Scientist: A glutamate juts from a helix of this CBS domain-containing protein and meets the backbone of a 66-residue minibinder.

The target is: MPLLAREIMTPSIKAVPQSWTMDRLARFLTDNEIAGSPVTDDSGDIIGIVTLKDITEFRWNASRPETEAQLTEDEAREARRLRMVIYEGMGKLPVEVRDIMTPILLSVDEGTPVRKIAKTMMAEHVHRIFVTLDGKITGIITTYDLLKIIADRDMTQRCAKQD

The starting binder, our first reference, is: MKKVKTLRFRLEYFIADFTVYQSPYNKNKGRLKGIEYFKESGEVEPVDYGPVAVKQMIEELEELKQ

Predicted complex (target, then binder):
């Protein structure tokens, strides 16, 4: 009898609103000891996923101190003048979760067999996949959840007799 | 993201190719993406600034080109 998505998923997803600031997001992820969270729109629908890595990568794209150290003084001075215009414009807009999140592209139905979920995650190169029922997000499955199935099943442990 | 405007700056010591993109989540917000080429050092820097105010950023950058 195949296991289904709803039997292994983590229900009761704790999500963050798309309008949160990066500081609020970082505190939430740290306080809950999680690396990432689903993101909701104003209606409460899940629209993406955001991680601590997204916060880190955003800072890299907005600041490139390694390149500046390689520049000549004249190059740095010219670039700084242009960047002052850019930074002034950026400084007036708050950075929100929706600005750094990954939009949801992939989900499976609650009735999806685990084997198909694993194949889908491998084919799409994702480590997390959302579970839906009637178009609503009801849970999440990680690669760790799939590993727990293997670690907990007697059949995988008993197969060693053949070798 | 939707492309709104492209701009090229040719300055004495570097060239910057920027494109302004509009956010699908807020039409007044966007990103400024591009590549900076530094003539003396040879450095090439891809850049991604944001969020930016789309209309204001285009206006300010176009004034700077003059």
């Amino acid at each position: 009898m195949p296991l289904l998505a709803r039997e292994i998923m983590t229900p009761s997803i704790k999500a963050v609103p798309q309008s949160w600031t990066m500081d609020r997001l970082a505190r939430f992820l740290t306080d809950n000891e999680i690396a990432g969270s689903p993101v909701t729109d104003d209606s409460g629908d899940i629209i993406g996923i955001v991680t601590l890595k997204d916060i880190t990568e955003f800072r890299w794209n907005a600041s490139r101190p390694e390149t500046e150290a390689q520049l000549t003084e004249d190059e740095a001075r010219e670039a700084r003048r242009l960047r002052m215009v850019i930074y002034e414009g950026m400084g007036k807009l708050p950075v929100e979760v929706r600005d750094i999140m990954t939009p949801i592209l992939l989900s499976v139905d609650e009735g999806t067999p685990v084997r198909k979920i694993a194949k889908t995650m491998m084919a799409e190169h994702v480590h997390r996949i959302f579970v839906t029922l009637d178009g609503k997000i009801t849970g999440i499955i990680t690669t760790y959840d799939l590993l727990k199935i293997i670690a907990d099943r007697d059949m995988t442990q008993r197969c060693a007799k053949q070798d | 993201m939707k492309k709104v405007k492209t701009l090229r700056f040719r300055l004495e010591y570097f060239i910057a190719d920027f494109t302004v993109y509009q956010s699908p989540y807020n039409k007044n917000k966007g990103r400024l993406k591009g590549i900076e080429y530094f003539k003396e050092s040879g450095e090439v820097e891809p850049v991604d600034y944001g969020p930016v105010a789309v209309k204001q950023m285009i206006e300010e950058l176009e004034e700077l080109k003059q």

Colleague: That is target Glu78. The binder's sheet covers its helix, from acidic Glu75 to nonpolar Leu82, Ile86 and Met90. Every structure and outcome here is predicted rather than measured. Changed residues are always the binder's, and the partners they contact are the target's.

Scientist: What about tyrosine in place of Leu11, glutamine in place of Glu12, asparagine in place of Ser41 and tyrosine in place of Leu61?

Colleague: Predicted affinity decreases sharply. In the reference, Leu11 rests against Glu78 and loop residue Ser41 hydrogen-bonds to Glu75. Larger side chains may not fit, but the mutant has no reliable placement to inspect.

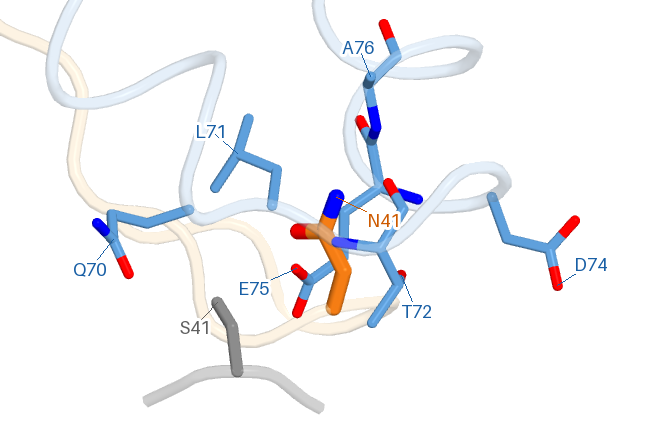
Asparagine in place of Ser41, overlaid on the reference pose near target Glu75, with the old side chain gray, the new orange and the target blue. Throughout, dashed lines are the polar contacts of just the one model drawn; some don't hold up in repeat predictions, and the text doesn't count them.

Scientist: And methionine in place of Tyr13, leucine in place of Phe18 and glutamine in place of Met57?

Colleague: This mutant is predicted to bind far worse, with no trustworthy pose. Tyr13 ordinarily lies against Glu75 and Glu78, Phe18 covers Leu82 and Ile86, and Met57 also meets Ile86. Smaller or more polar replacements probably cover that helix poorly.

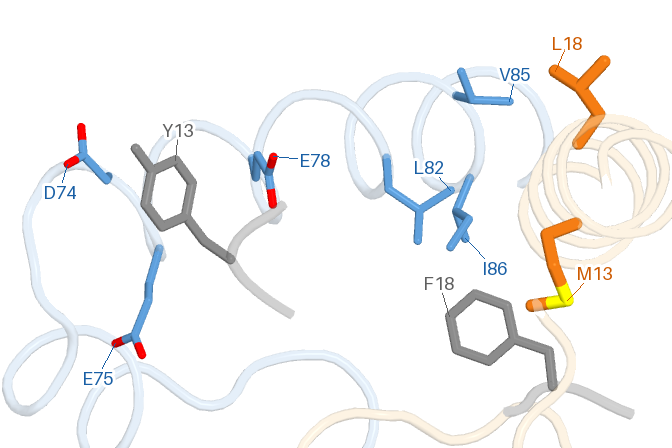
Methionine in place of Tyr13 and leucine in place of Phe18, overlaid near target Glu78 and Leu82.

Scientist: Leucine in place of Phe9, arginine in place of Lys39, leucine in place of Glu40 and asparagine in place of Glu43?

Colleague: It underperforms badly in silico, and its position is uncertain. Losing Phe9's ring against Leu82, or Glu40's hydrogen bond to Thr72, could contribute.

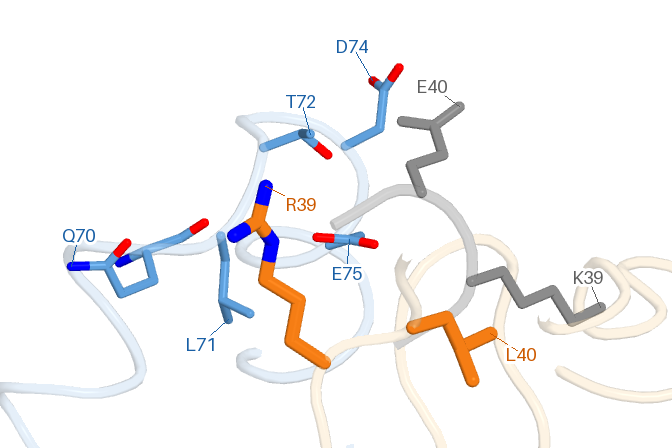
Arginine in place of Lys39 and leucine in place of Glu40, overlaid near target Thr72 and Glu75.

Scientist: Phenylalanine in place of Arg31, aspartate in place of Glu36, arginine in place of Lys39 and proline in place of Asp48?

Colleague: Predicted affinity decreases steeply, and no clear pose emerges. Aspartate may be too short for Glu36's salt bridge to Arg83, while proline could distort the strand beside Asn61.

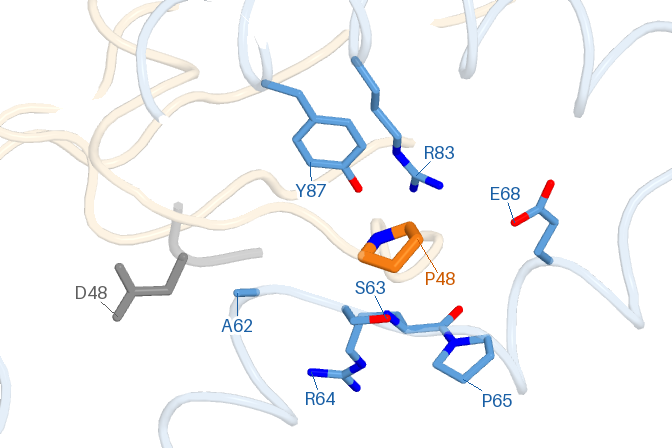
Proline in place of Asp48, overlaid near target Ser63 and Tyr87.

Scientist: How about aspartate in place of Glu12, glutamine in place of Tyr13, valine in place of Gly50 and phenylalanine in place of Leu64?

Colleague: It is predicted to bind much worse and cannot be placed reliably. Tyr13's ring is gone, and phenylalanine may crowd Leu82 and Val85, where Leu64 fits.

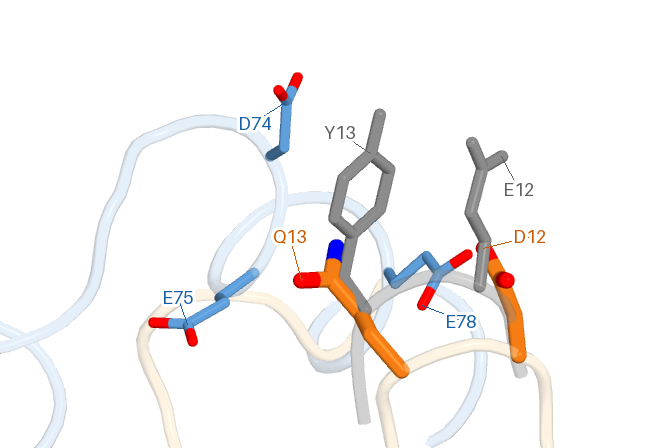
Glutamine in place of Tyr13 and aspartate in place of Glu12, overlaid near target Glu75 and Glu78.

Scientist: Arginine in place of Glu12, glutamate in place of Tyr25 and isoleucine in place of Met57?

Colleague: Predicted affinity is about unchanged, so the reference stays. Arg12 keeps the backbone hydrogen bond to Glu78 without the like charge. However, Tyr25's packing against Arg98 and Met101 disappears, as does Met57's against Ile86. The effects may cancel.

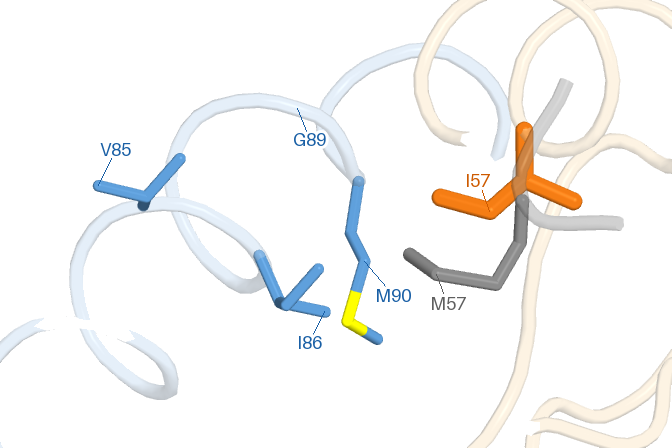
Isoleucine in place of Met57, near target Ile86, Gly89 and Met90.

Scientist: Phenylalanine in place of Tyr13, aspartate in place of Ser41 and proline in place of Asp48?

Colleague: In silico it underperforms severely, with no dependable pose. Aspartate would put negative charge where Ser41 bonds to Glu75, and proline again may disturb the strand.

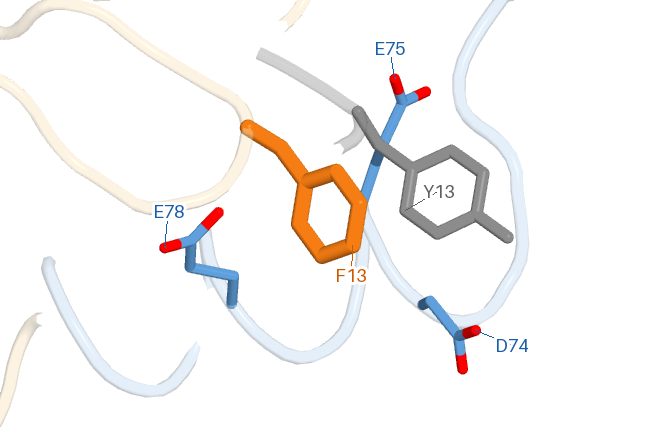
Phenylalanine in place of Tyr13, near target Asp74, Glu75 and Glu78.

Scientist: What of phenylalanine in place of Leu11, glutamine in place of Glu12 and asparagine in place of Lys39?

Colleague: Predicted affinity decreases greatly, leaving the pose unresolved. Glu12 and Lys39 bond to Glu78 and Glu75 through backbone atoms, which the replacements retain, so those contacts explain little. Bulk at binder position 11 is one possibility.

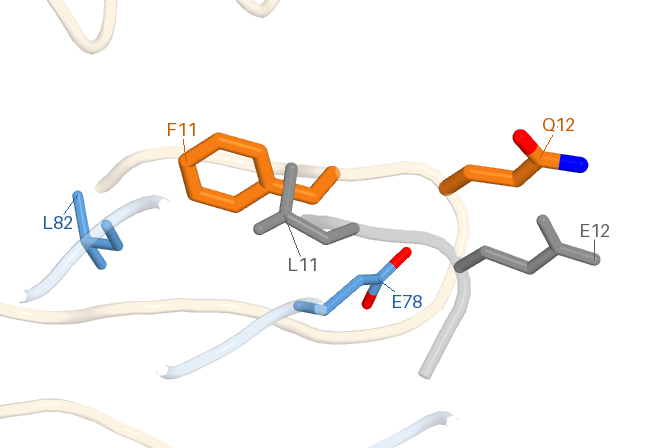
Phenylalanine in place of Leu11 and glutamine in place of Glu12, overlaid near target Glu78 and Leu82.

Scientist: Phenylalanine in place of Leu11 again, with asparagine in place of Phe38, aspartate in place of Glu45 and tryptophan in place of Tyr49?

Colleague: This one is predicted to bind far worse and finds no convincing position. The changes threaten Phe38's packing against Leu71 and Ala79, Glu45's salt bridges to Arg64 and Arg83, and Tyr49's hydrogen bond to Arg83.

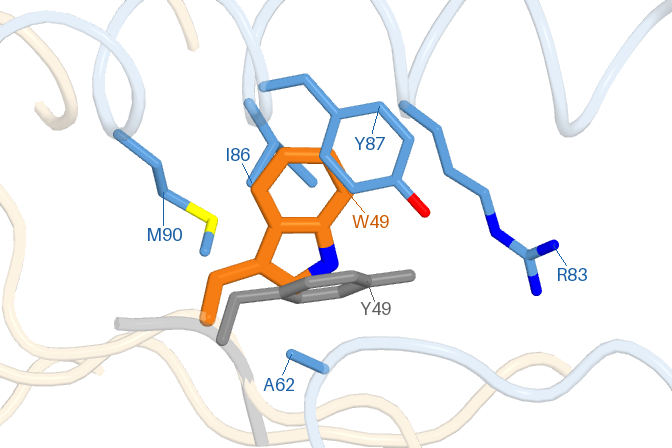
Tryptophan in place of Tyr49, overlaid near target Arg83, Tyr87 and Met90.

Scientist: Aspartate in place of Glu12, phenylalanine in place of Tyr13 and tyrosine in place of Phe14?

Colleague: It underperforms heavily in silico. The original residues all hold Glu78 through their backbone. Even conservative changes might reshape this turn, though without a credible pose the cause is unclear.

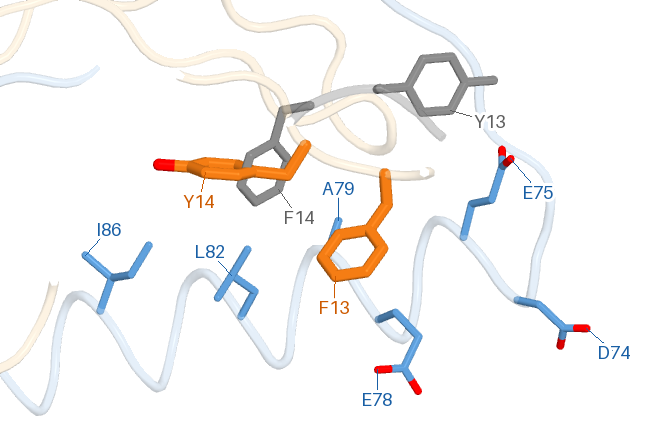
Phenylalanine in place of Tyr13 and tyrosine in place of Phe14, near target Glu78 and Leu82.

Scientist: Valine in place of Ala16, arginine in place of Glu43, proline in place of Ala53 and phenylalanine in place of Glu60?

Colleague: Predicted affinity increases, and this mutant becomes the reference. The pose shifts, and Arg43 adds a hydrogen bond to Gln70. Pro53 nestles against Phe58, Leu93 and Val95, while Phe60, on the binder's helix, covers Ile86, Gly89 and Leu93. Their predecessors hardly reach the target, so nonpolar burial plausibly helps. Val16 still only grazes Leu82.

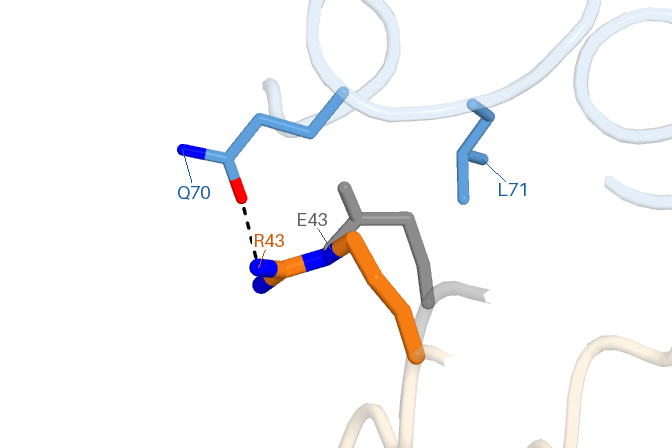
Arginine in place of Glu43, near target Gln70 and Leu71, with the old binder overlaid on the new pose.

Scientist: Glutamate in place of Phe38, leucine in place of Met57 and asparagine in place of Leu61?

Colleague: It is predicted to bind much worse, with no settled pose. Glutamate puts an acid where a ring sits beside Glu75, and leucine may not reproduce Met57's fit against Met90 and Leu93.

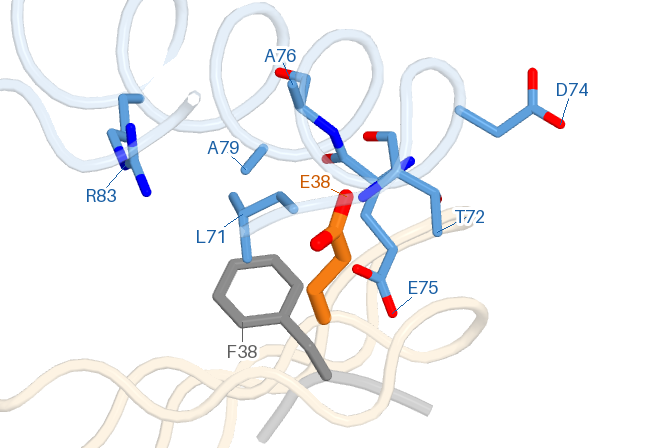
Glutamate in place of Phe38, overlaid near target Leu71, Glu75 and Ala79.

Scientist: And leucine in place of Glu45, glutamate in place of Pro46 and lysine in place of Glu59?

Colleague: That outperforms the reference in silico and replaces it. Glu45 leans on Thr67, whereas Leu45 meets Leu71, a nonpolar pairing that may help. Nearby, binder Val47 gains contact with Arg83. Glu46 only brushes the target, and Lys59 has no steady partner.

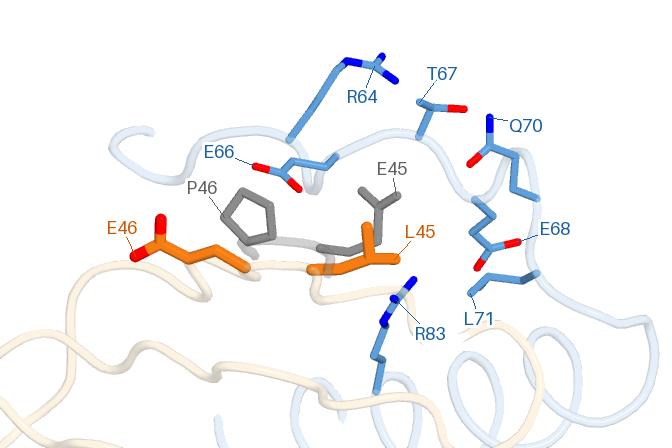
Leucine in place of Glu45 and glutamate in place of Pro46, near target Thr67 and Leu71.

Scientist: Aspartate in place of Glu12, aspartate in place of Glu46, glutamate in place of Asp48 and serine in place of Met57?

Colleague: It is predicted to bind about equally, so nothing carries forward. Glu48 gains a backbone hydrogen bond to Ser63, perhaps offset by Asp46 approaching like-charged Glu66 and Ser57 giving up methionine's packing.

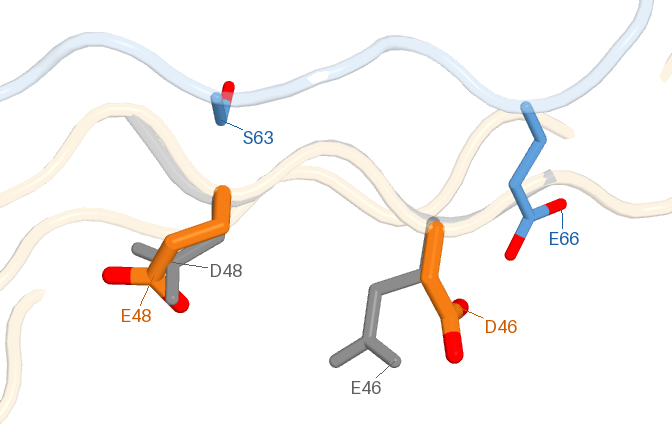
Glutamate in place of Asp48 and aspartate in place of Glu46, near target Ser63 and Glu66.

Scientist: Phenylalanine in place of Glu12, lysine in place of Tyr13 and isoleucine in place of Pro53?

Colleague: Predicted affinity decreases. Phe12 reaches Leu82 and Val85, but the loop loses its hydrogen bonds to Glu78 and Asp74, and Ile53 trades Leu93 for Phe58. The new packing apparently cannot compensate.

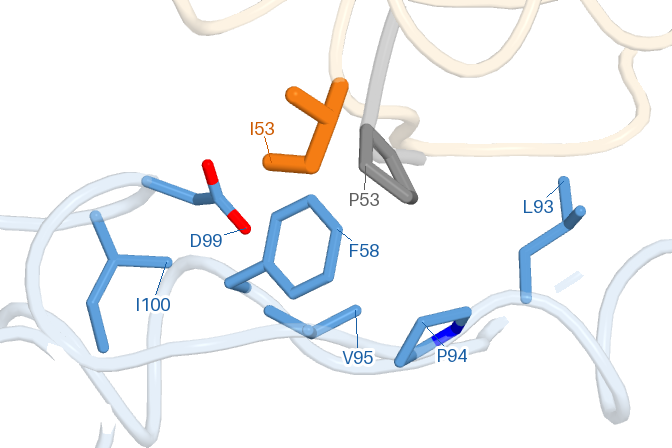
Isoleucine in place of Pro53, near target Phe58, Leu93 and Val95.

Scientist: Tryptophan in place of Arg31, isoleucine in place of Val47 and serine in place of Pro53?

Colleague: This mutant underperforms in silico. Arg31's hydrogen bond to the Asn61 backbone goes, while Ile47 still meets Arg83. Ser53 bonds to Asp99 but leaves Leu93 and Val95, possibly a poor exchange on a largely nonpolar patch.

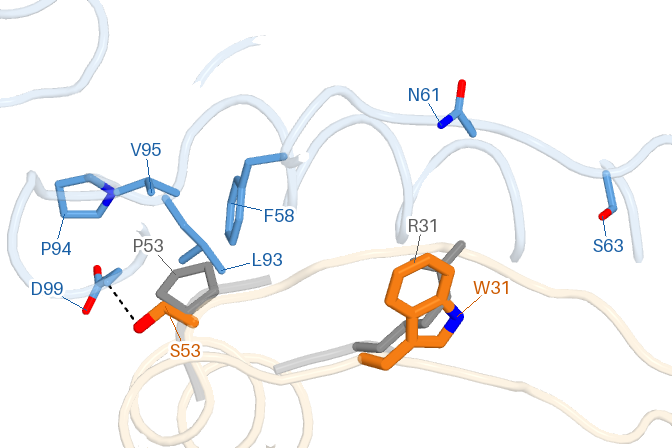
Serine in place of Pro53 and tryptophan in place of Arg31, near target Asn61, Leu93 and Asp99.

Scientist: Arginine in place of Phe14, tyrosine in place of Glu36 and asparagine in place of Arg43?

Colleague: It is predicted to bind better and becomes the reference. Arg14 swaps ring packing for a salt bridge to Glu78. Tyr36 gives up the Arg83 salt bridge and covers Ala79 and Leu82, seemingly inheriting Phe14's job. Asn43 stays against Leu71 and bonds to Glu75 and the Gln70 backbone. Binder Glu12 loses both its backbone bond and its charge conflict with Glu78. No single change can take the credit.

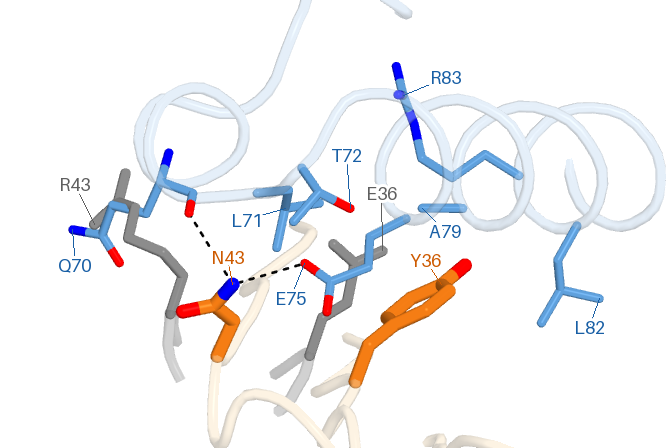
Asparagine in place of Arg43 and tyrosine in place of Glu36, near target Gln70, Glu75 and Leu82.

Scientist: Which design is best overall?

Colleague: That one, which is predicted to bind far better than the start: MKKVKTLRFRLEYRIVDFTVYQSPYNKNKGRLKGIYYFKESGNVLEVDYGPVPVKQMIKFLEELKQ

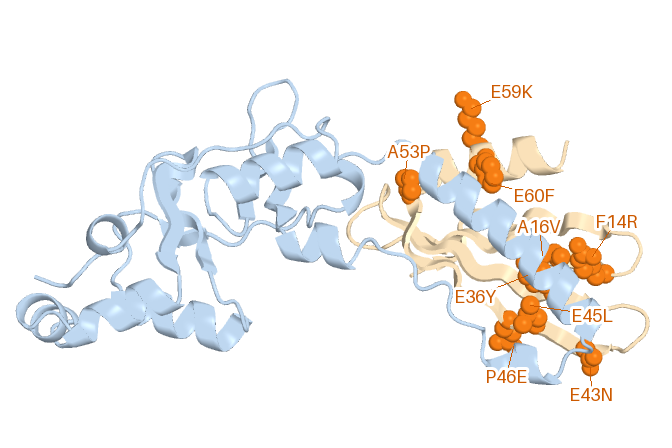
The final complex, target pale blue and binder pale orange, with side chains that differ from the start as orange spheres.

Scientist: So what does this target want?

Colleague: The predictions favor polar partners for its acids: Arg14 for Glu78, and the small, neutral Ser41 and Asn43 for Glu75. They favor nonpolar or aromatic cover elsewhere: Phe38 and Leu45 over Leu71, Val16, Phe18 and Tyr36 over Leu82, Tyr49 over Ile86 and Met90, and Pro53, Met57 and Phe60 around Leu93.

They suggest avoiding new acids facing Glu75, proline at binder position 48, and removing rings without replacing their coverage. Because the changes come in groups, each preference remains an inference.